# Designing a minibinder for a FeoA-like domain

The binder covers a surface made of several β-strands, their connecting loops and a neighbouring helix, where nonpolar side chains lie among arginines. This surface belongs to a ferrous iron transporter FeoA-like domain-containing protein from Sphingomonadales.

Target sequence: MSPTKASLPVRLDELPLKSPARIASIEWAALVPAEARRLRELGFDEGMAIETLHSGSMLGRDPIACRVGRMTIALRRAAASAIMVEPT

Starting binder, 90 residues: QKYKLFNYELEDPKTGDPVKVLDVIPYEDPKEIEKIEKQKDKIIKLIREGASPKKIEKEIKKLAKITSKYESFKPLAEIFYIVFHIILLQ

Co-folded model of the target and the binder:
């Protein structure tokens, strides 16, 4: 018997552009401490609506520009990879 | 290893919504880090003054040349290209 289909989290750096999602979890320990502190100050948290708007072509999805709430933020791919999102 | 945090705050000219840049790079060369900071401040000033797109792009290209010395610095210039050309000037 196949399991019931469920939405699985993906890394933000692998989320297709313009695909709406919500933050499922953040692996804070994987971030540089100053980076983690800044993201907490900016209000990054589980449940926030997020989508990727653009990514750099020269470096293979680095950096990544995303929309979080009303804010647009550009991040390094390494930071984005610590953010798990669920497509909505 | 020591890191330099690059944190810039701008606004979307169409909506007034915040546009932020967050990057960390290793401290590989303090003199080059200082050049990067000065060039970034120049670019931000030009954006806020409404300088021509050609002038702003020229200064971003200069930043790209400064950052090309180290692989860890290279995304800094692309962050500015993304912020300036795709998000702020659309």
């Amino acid at each position: 018997m196949s399991p019931t289909k469920a939405s699985l989290p993906v890394r933000l750096d692998e989320l297709p552009l313009k695909s709406p999602a919500r933050i499922a979890s953040i692996e804070w320990a994987a971030l540089v401490p100053a980076e983690a502190r800044r993201l907490r100050e900016l209000g990054f948290d589980e449940g926030m609506a997020i989508e990727t708007l653009h990514s750099g072509s020269m470096l293979g999805r680095d950096p990544i520009a995303c929309r979080v709430g009303r804010m647009t933020i550009a991040l390094r791919r390494a930071a984005a990879s610590a953010i798990m999102v669920e497509p909505t | 290893q020591k890191y330099k945090l690059f944190n810039y705050e701008l606004e979307d000219p169409k909506t007034g919504d915040p546009v932020k840049v967050l990057d960390v790079i290793p401290y590989e060369d303090p003199k080059e880090i200082e050049k990067i900071e000065k060039q970034k401040d120049k670019i931000i000033k030009l954006i806020r003054e409404g300088a021509s797109p050609k002038k702003i792009e020229k200064e971003i290209k200069k930043l790209a040349k400064i950052t090309s010395k180290y692989e860890s610095f290279k995304p800094l210039a692309e962050i500015f290209y993304i912020v300036f050309h795709i998000i702020l000037l659309q």

All structures and binding outcomes here are computed predictions, not measurements. Each candidate adds mutations to the best binder so far, called the parent sequence, and is compared with it.

## 1. What do I82S and V83M do in helix 3?

The modelled interaction stays about the same, so the parent sequence is kept. Binder Ile82 rests against target Ser55 and Pro63, whereas serine hydrogen-bonds to target His54, perhaps offsetting the lost packing. Binder Val83 only grazes target Ala74, and methionine finds no lasting partner.

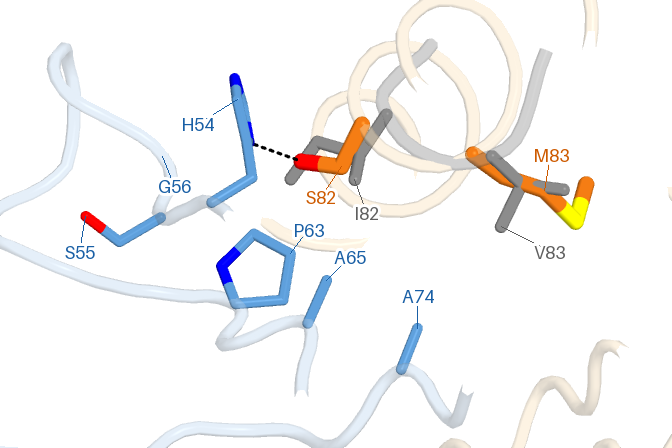
I82S and V83M near target His54, Pro63 and Ala74, with old side chains gray, new ones orange and target residues blue. In every panel, a dashed line is a polar contact in that particular model; the text counts only contacts that most of the models share.

## 2. How does K20Y in strand 2 fare with I82L and I86V in helix 3?

These mutations are predicted to stabilize the complex, and all three are carried forward. Binder Lys20 lies across target Leu42, Met71 and Ile73, but its positive charge is close to target Arg38. Tyrosine keeps that packing and the backbone hydrogen bonds to target Thr72 and Ala74, while plausibly relieving the repulsion.

Binder Leu82 keeps target Pro63 and exchanges Ser55 for His54, Ile64 and Ala65, while the shorter binder Val86 loses touch with target His54. No single mutation can be given the credit.

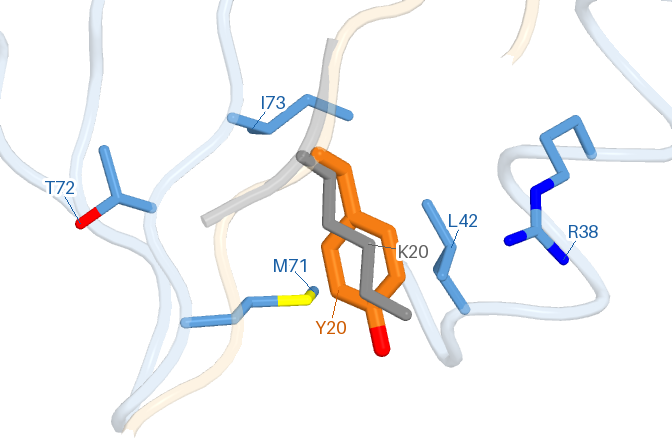
K20Y beside target Arg38, Leu42, Met71 and Ile73.

## 3. What follows from L22W and V24G in strand 2?

This candidate is expected to be a much weaker binder and cannot be placed reliably on the target. In the parent sequence, Leu22 nestles among target Arg38, Leu39 and Leu75, and binder Val24 meets target Val32 and Glu35. Tryptophan may be too bulky, while glycine removes a side chain and may loosen the strand.

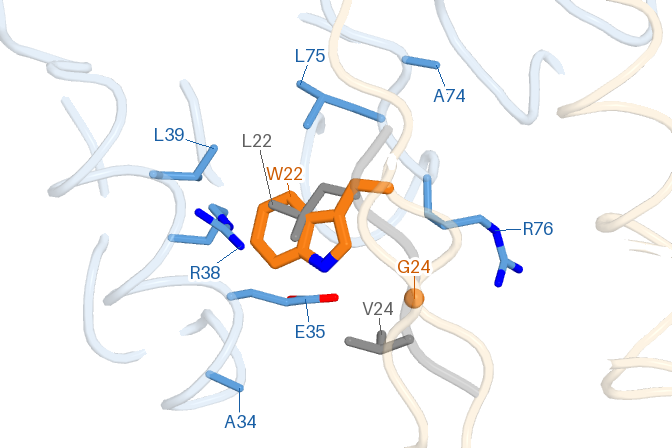
L22W and V24G near target Glu35, Arg38, Leu39 and Leu75.

## 4. What is the effect of Y20F and V21Y in strand 2?

The modelled interaction gets weaker. Binder Phe20 keeps the tyrosine's contacts, and position 21 only brushes target Ala74 with either side chain. Binder Ile79 loses its contact with that alanine, but the nearly unchanged interface does not reveal which mutation is responsible.

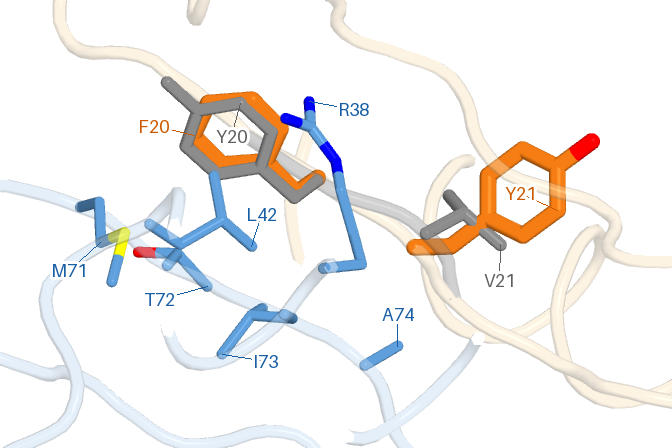
Y20F and V21Y near target Leu42, Met71, Ile73 and Ala74.

## 5. What happens with L22K in strand 2 and I79M in helix 3?

The pair is predicted to destabilize the complex greatly, leaving no dependable binding arrangement. Lysine would bring a charge beside target Leu39 and Leu75, where shedding water is probably costly. Methionine may also disturb the fit that binder Ile79 has against target Pro63 and Ala74.

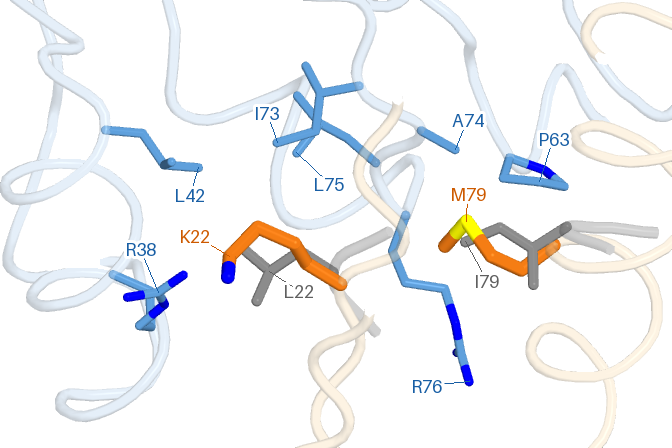
L22K and I79M with target Arg38, Pro63, Ala74 and Leu75.

## 6. How do L22D and D23F in strand 2 affect binding?

A weaker binder is expected. Binder Asp22 forms a salt bridge with target Arg38 and touches Ile73, but gives up Leu39 and Leu75. Binder Phe23 makes the opposite trade, gaining target Pro63 and Leu75 while losing the salt bridge to Arg76. Binder Asn7 also releases target Arg38. The new contacts apparently do not repay these losses.

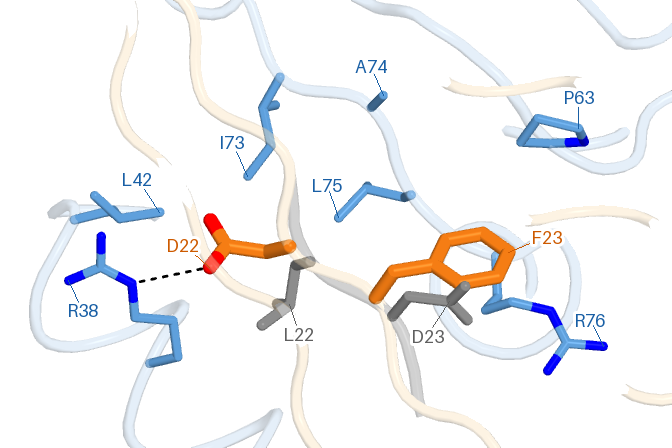
L22D and D23F among target Arg38, Pro63, Leu75 and Arg76.

## 7. What about L22R in strand 2 with E78D in helix 3?

The modelled interaction gets far weaker, and the binder's placement becomes uncertain. Arginine would replace a snug leucine with a positive charge beside target Arg38, which suggests repulsion. Shortening binder Glu78 could also break its hydrogen bond to the backbone of target Ser57.

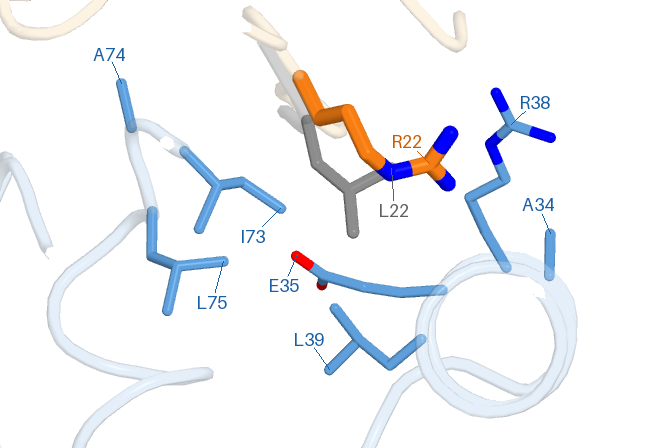
L22R near target Glu35, Arg38, Leu39 and Leu75.

## 8. What does L22M do alone in strand 2?

Predicted stability is essentially unchanged, and leucine stays. Methionine preserves the contacts with target Arg38, Leu39 and Leu75 and the backbone bond to Ala74, and also reaches Glu35. A nonpolar side chain of similar size seems acceptable in this parent sequence.

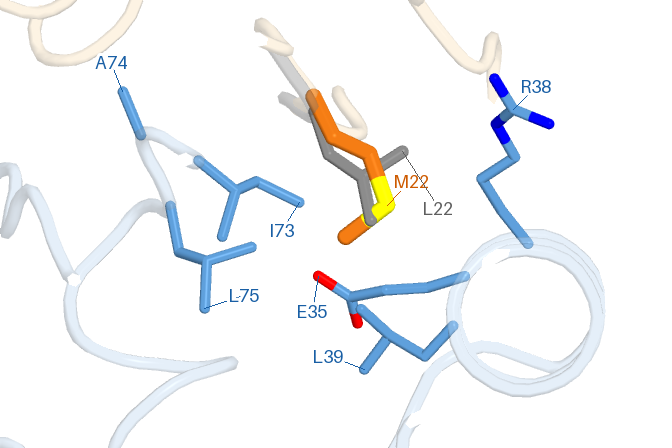
L22M among target Glu35, Arg38, Leu39 and Leu75.

## 9. How do E9D, D17L and V21Y act across strands 1 and 2?

Together they are predicted to destabilize the complex severely. Binder Leu17 still touches target Arg70 but cannot replace the aspartate's salt bridge, and binder Pro18 loses target Met71. Binder positions 9 and 21 make little contact before or after. The lost charge pair is a plausible cause, although V21Y also appears in candidate 4 and may contribute.

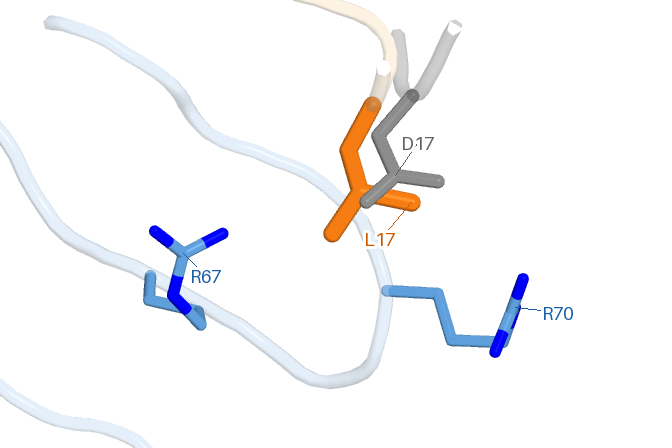
D17L near target Arg67 and Arg70.

## 10. What comes of Y20Q alone in strand 2?

The modelled interaction gets stronger, and this candidate becomes the parent sequence. Like tyrosine, glutamine lies against target Leu42, Met71 and Ile73 and keeps both backbone bonds. The gain belongs to this mutation, though the contacts do not explain it. A flexible, neutral amide may suit a nonpolar patch bordered by target Arg38.

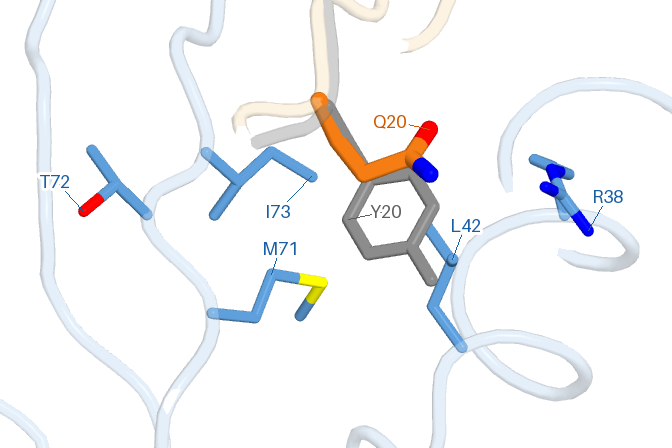
Y20Q beside target Arg38, Leu42, Met71 and Ile73.

## 11. What do N7P in strand 1 and P75L and E78L in helix 3 bring?

The result is expected to be a far weaker binder. Proline removes binder Asn7's hydrogen bond to target Arg38 and, lacking a backbone NH, may disrupt the strand. Binder Leu75 keeps target Arg76 and adds Asp62, while binder position 78 remains peripheral. Binder Leu22 also loses target Leu75, so the disturbance may spread beyond the mutated sites.

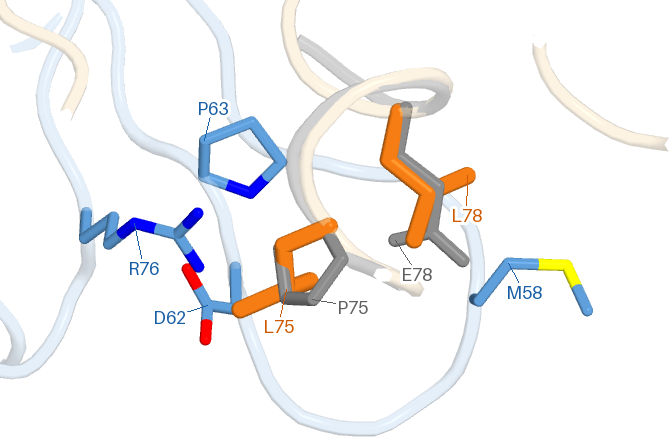
P75L and E78L near target Met58, Asp62, Pro63 and Arg76.

## 12. How does the complex respond to L82A in helix 3?

This single mutation is predicted to destabilize it sharply. Binder Leu82 leans on target Pro63, whereas alanine scarcely reaches His54, Pro63 or Ala65. Helix 3 seems to benefit from bulk here. Size cannot be the whole explanation, since candidate 1 tolerates serine, which offers a hydrogen bond that alanine cannot.

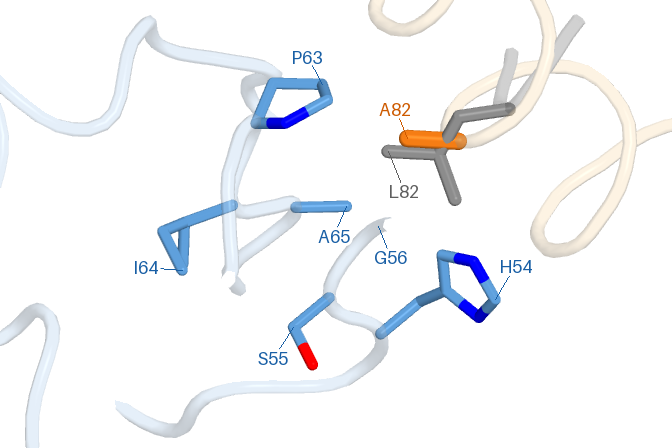
L82A facing target His54, Pro63 and Ala65.

## 13. What does V19S change in strand 2?

The modelled interaction becomes much weaker, with no trustworthy bound structure. Binder Val19 only skims target Thr72, so direct contacts explain little. Valine favors β-strands more than serine does and may help hold this one in shape for pairing with the target.

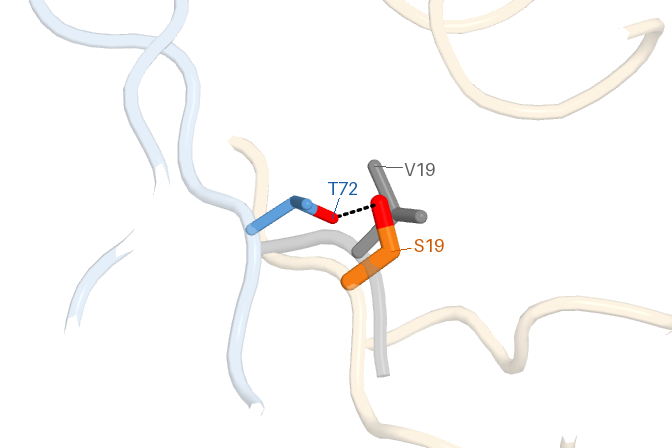
V19S beside target Thr72.

## 14. What results from Y3K in strand 1, L22A in strand 2 and E37R in helix 1?

A much weaker binder is predicted. Binder Ala22 retains the backbone bond to target Ala74 but loses the leucine's contacts with Glu35, Arg38, Leu39 and Leu75. Binder Lys3 hardly meets target Val32, which the tyrosine covers, and binder position 37 stays off the interface. Lost nonpolar packing is the likely cost.

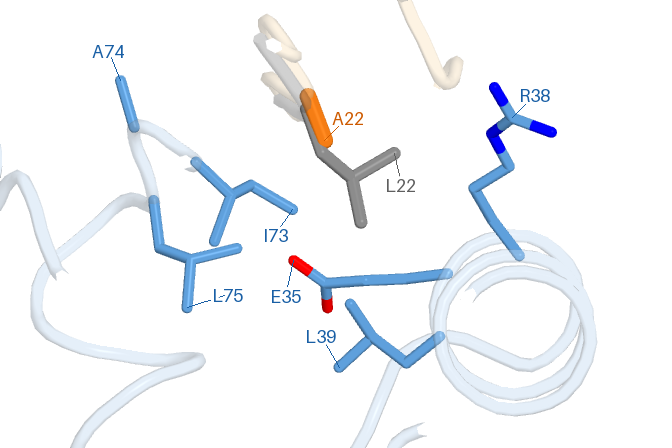
L22A near target Glu35, Arg38, Leu39 and Leu75.

## 15. How does Q20Y in strand 2 combine with I79R and I87E in helix 3?

The combination is predicted to destabilize the complex greatly. Binder Tyr20 keeps the same contacts, though it reverses the mutation of candidate 10. Binder Arg79 gains a salt bridge to target Asp62 but leaves Ala74 and Leu75, and binder Glu87 settles against target Thr72. Meanwhile, binder Asp23 loses its salt bridge to target Arg76, possibly because the new arginine crowds that residue.

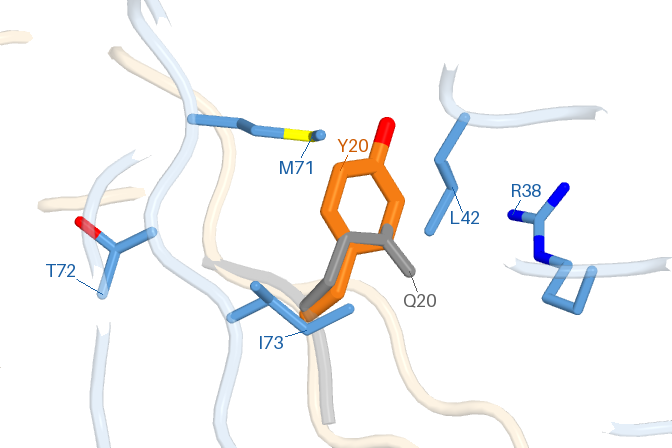
Q20Y beside target Leu42, Met71 and Ile73.

## 16. What if Y3E in strand 1 accompanies L22A in strand 2?

The modelled interaction is far weaker. Binder Glu3 still touches target Val32, but binder Ala22 keeps only target Arg38 and the backbone bond to Ala74. Binder Asp23 also ends up near the like charge of target Glu35. Together with candidate 14, this casts suspicion on L22A, although neither isolates it.

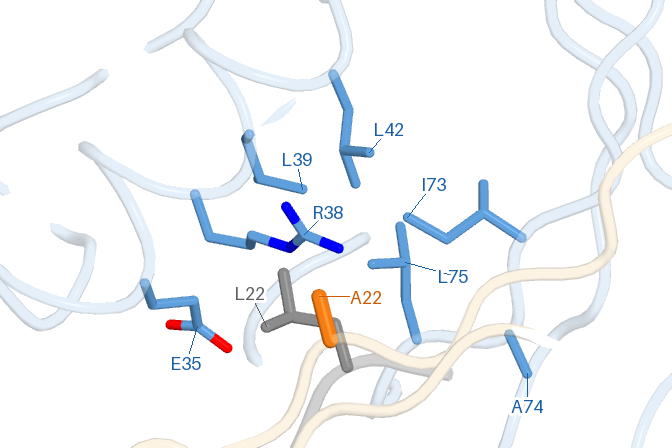
L22A with target Arg38, Leu39, Ala74 and Leu75.

## 17. What does L22M do now that the binder carries Gln20?

This time it is expected to give a weaker binder. Methionine touches target Arg38 and Leu39 but loses Glu35, Leu75 and the backbone bond to Ala74. The only difference from candidate 8 is binder position 20, which suggests that these neighbours on one face of the strand influence each other's fit.

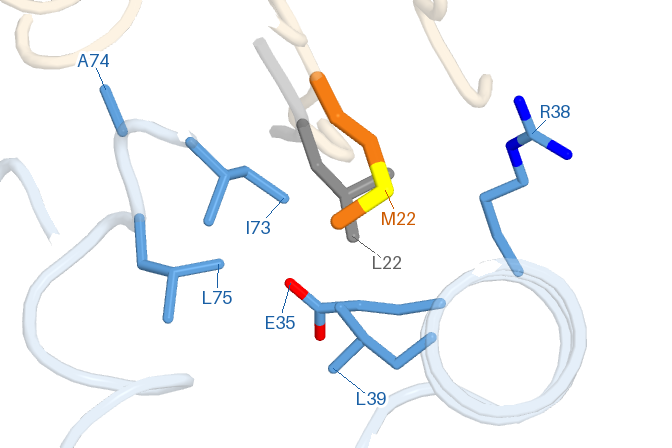
L22M near target Arg38, Leu39, Ala74 and Leu75.

## 18. Where do E78L and I79D in helix 3 lead?

They are predicted to destabilize the complex. Binder Ile79 sits against target Pro63, Ala74 and Leu75, whereas aspartate only grazes the proline. Binder position 78 has little contact to lose. A short, charged side chain probably matches this nonpolar patch poorly.

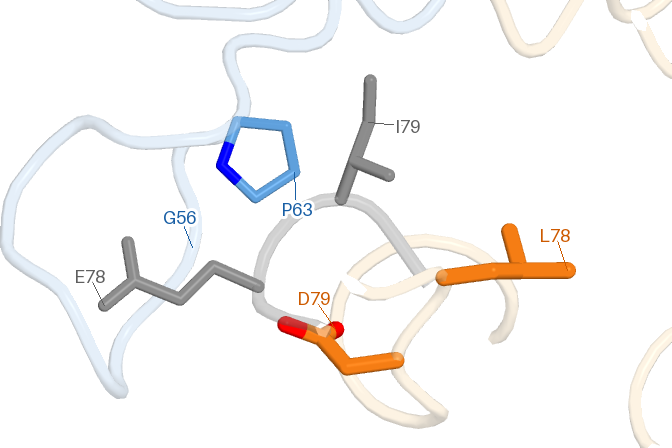
I79D and E78L near target Gly56 and Pro63, with the old binder laid onto the new pose.

## 19. What is the effect of E11K in strand 1 and P30E in helix 1?

This candidate is expected to be a stronger binder, and both mutations are kept. Neither position has a steady target contact before or after. Elsewhere, binder Ser72 gains a backbone hydrogen bond with target Arg76, and binder Glu78 and Ile87 meet target Pro63 and His54, respectively. Binder Leu5 and Ile79 lose target Ala34 and Ala74. The benefit is presumably indirect, perhaps through the binder's own fold.

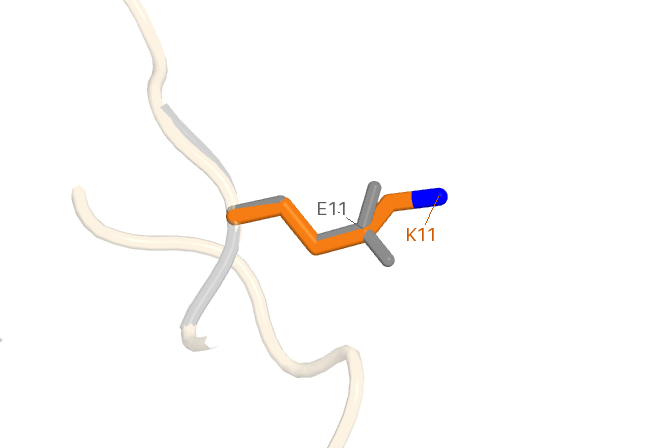
E11K, with no target residue close enough to be drawn.

## What the target wants from a binder

Candidate 19 is the best overall and is expected to be a far stronger binder than the starting design. It carries E11K, K20Q, P30E, I82L and I86V.

Final sequence: QKYKLFNYELKDPKTGDPVQVLDVIPYEDEKEIEKIEKQKDKIIKLIREGASPKKIEKEIKKLAKITSKYESFKPLAEIFYLVFHVILLQ

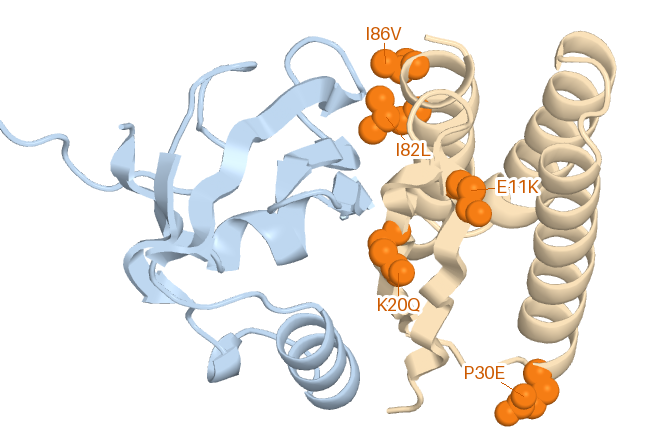
The final complex, with the target pale blue, the binder pale orange and side chains that differ from the start as orange spheres.

The predictions favor a binder strand whose positions 18, 20 and 22 pair with the backbone of target Thr72 and Ala74, apparently supported by binder Val19. Neutral glutamine is preferred at position 20. Leucine is the most dependable choice at 22, against target Leu39 and Leu75, while every candidate with a charged, tiny or very large residue there fares worse.

Around this strand, the favored designs keep binder Asp17 and Asp23 opposite target Arg70 and Arg76, binder Asn7 bonded to target Arg38, and binder Tyr3 on target Val32. In helix 3, the binder's nonpolar Ile79 and Leu82 cover target Pro63, and its Val86 and Ile87 meet target His54.

The predictions argue directly against serine at binder position 19 and alanine at 82. Less directly, through combined mutations, they also disfavor a charge at 79, proline at 7, a positive side chain beside target Arg38, and giving up either aspartate's salt bridge.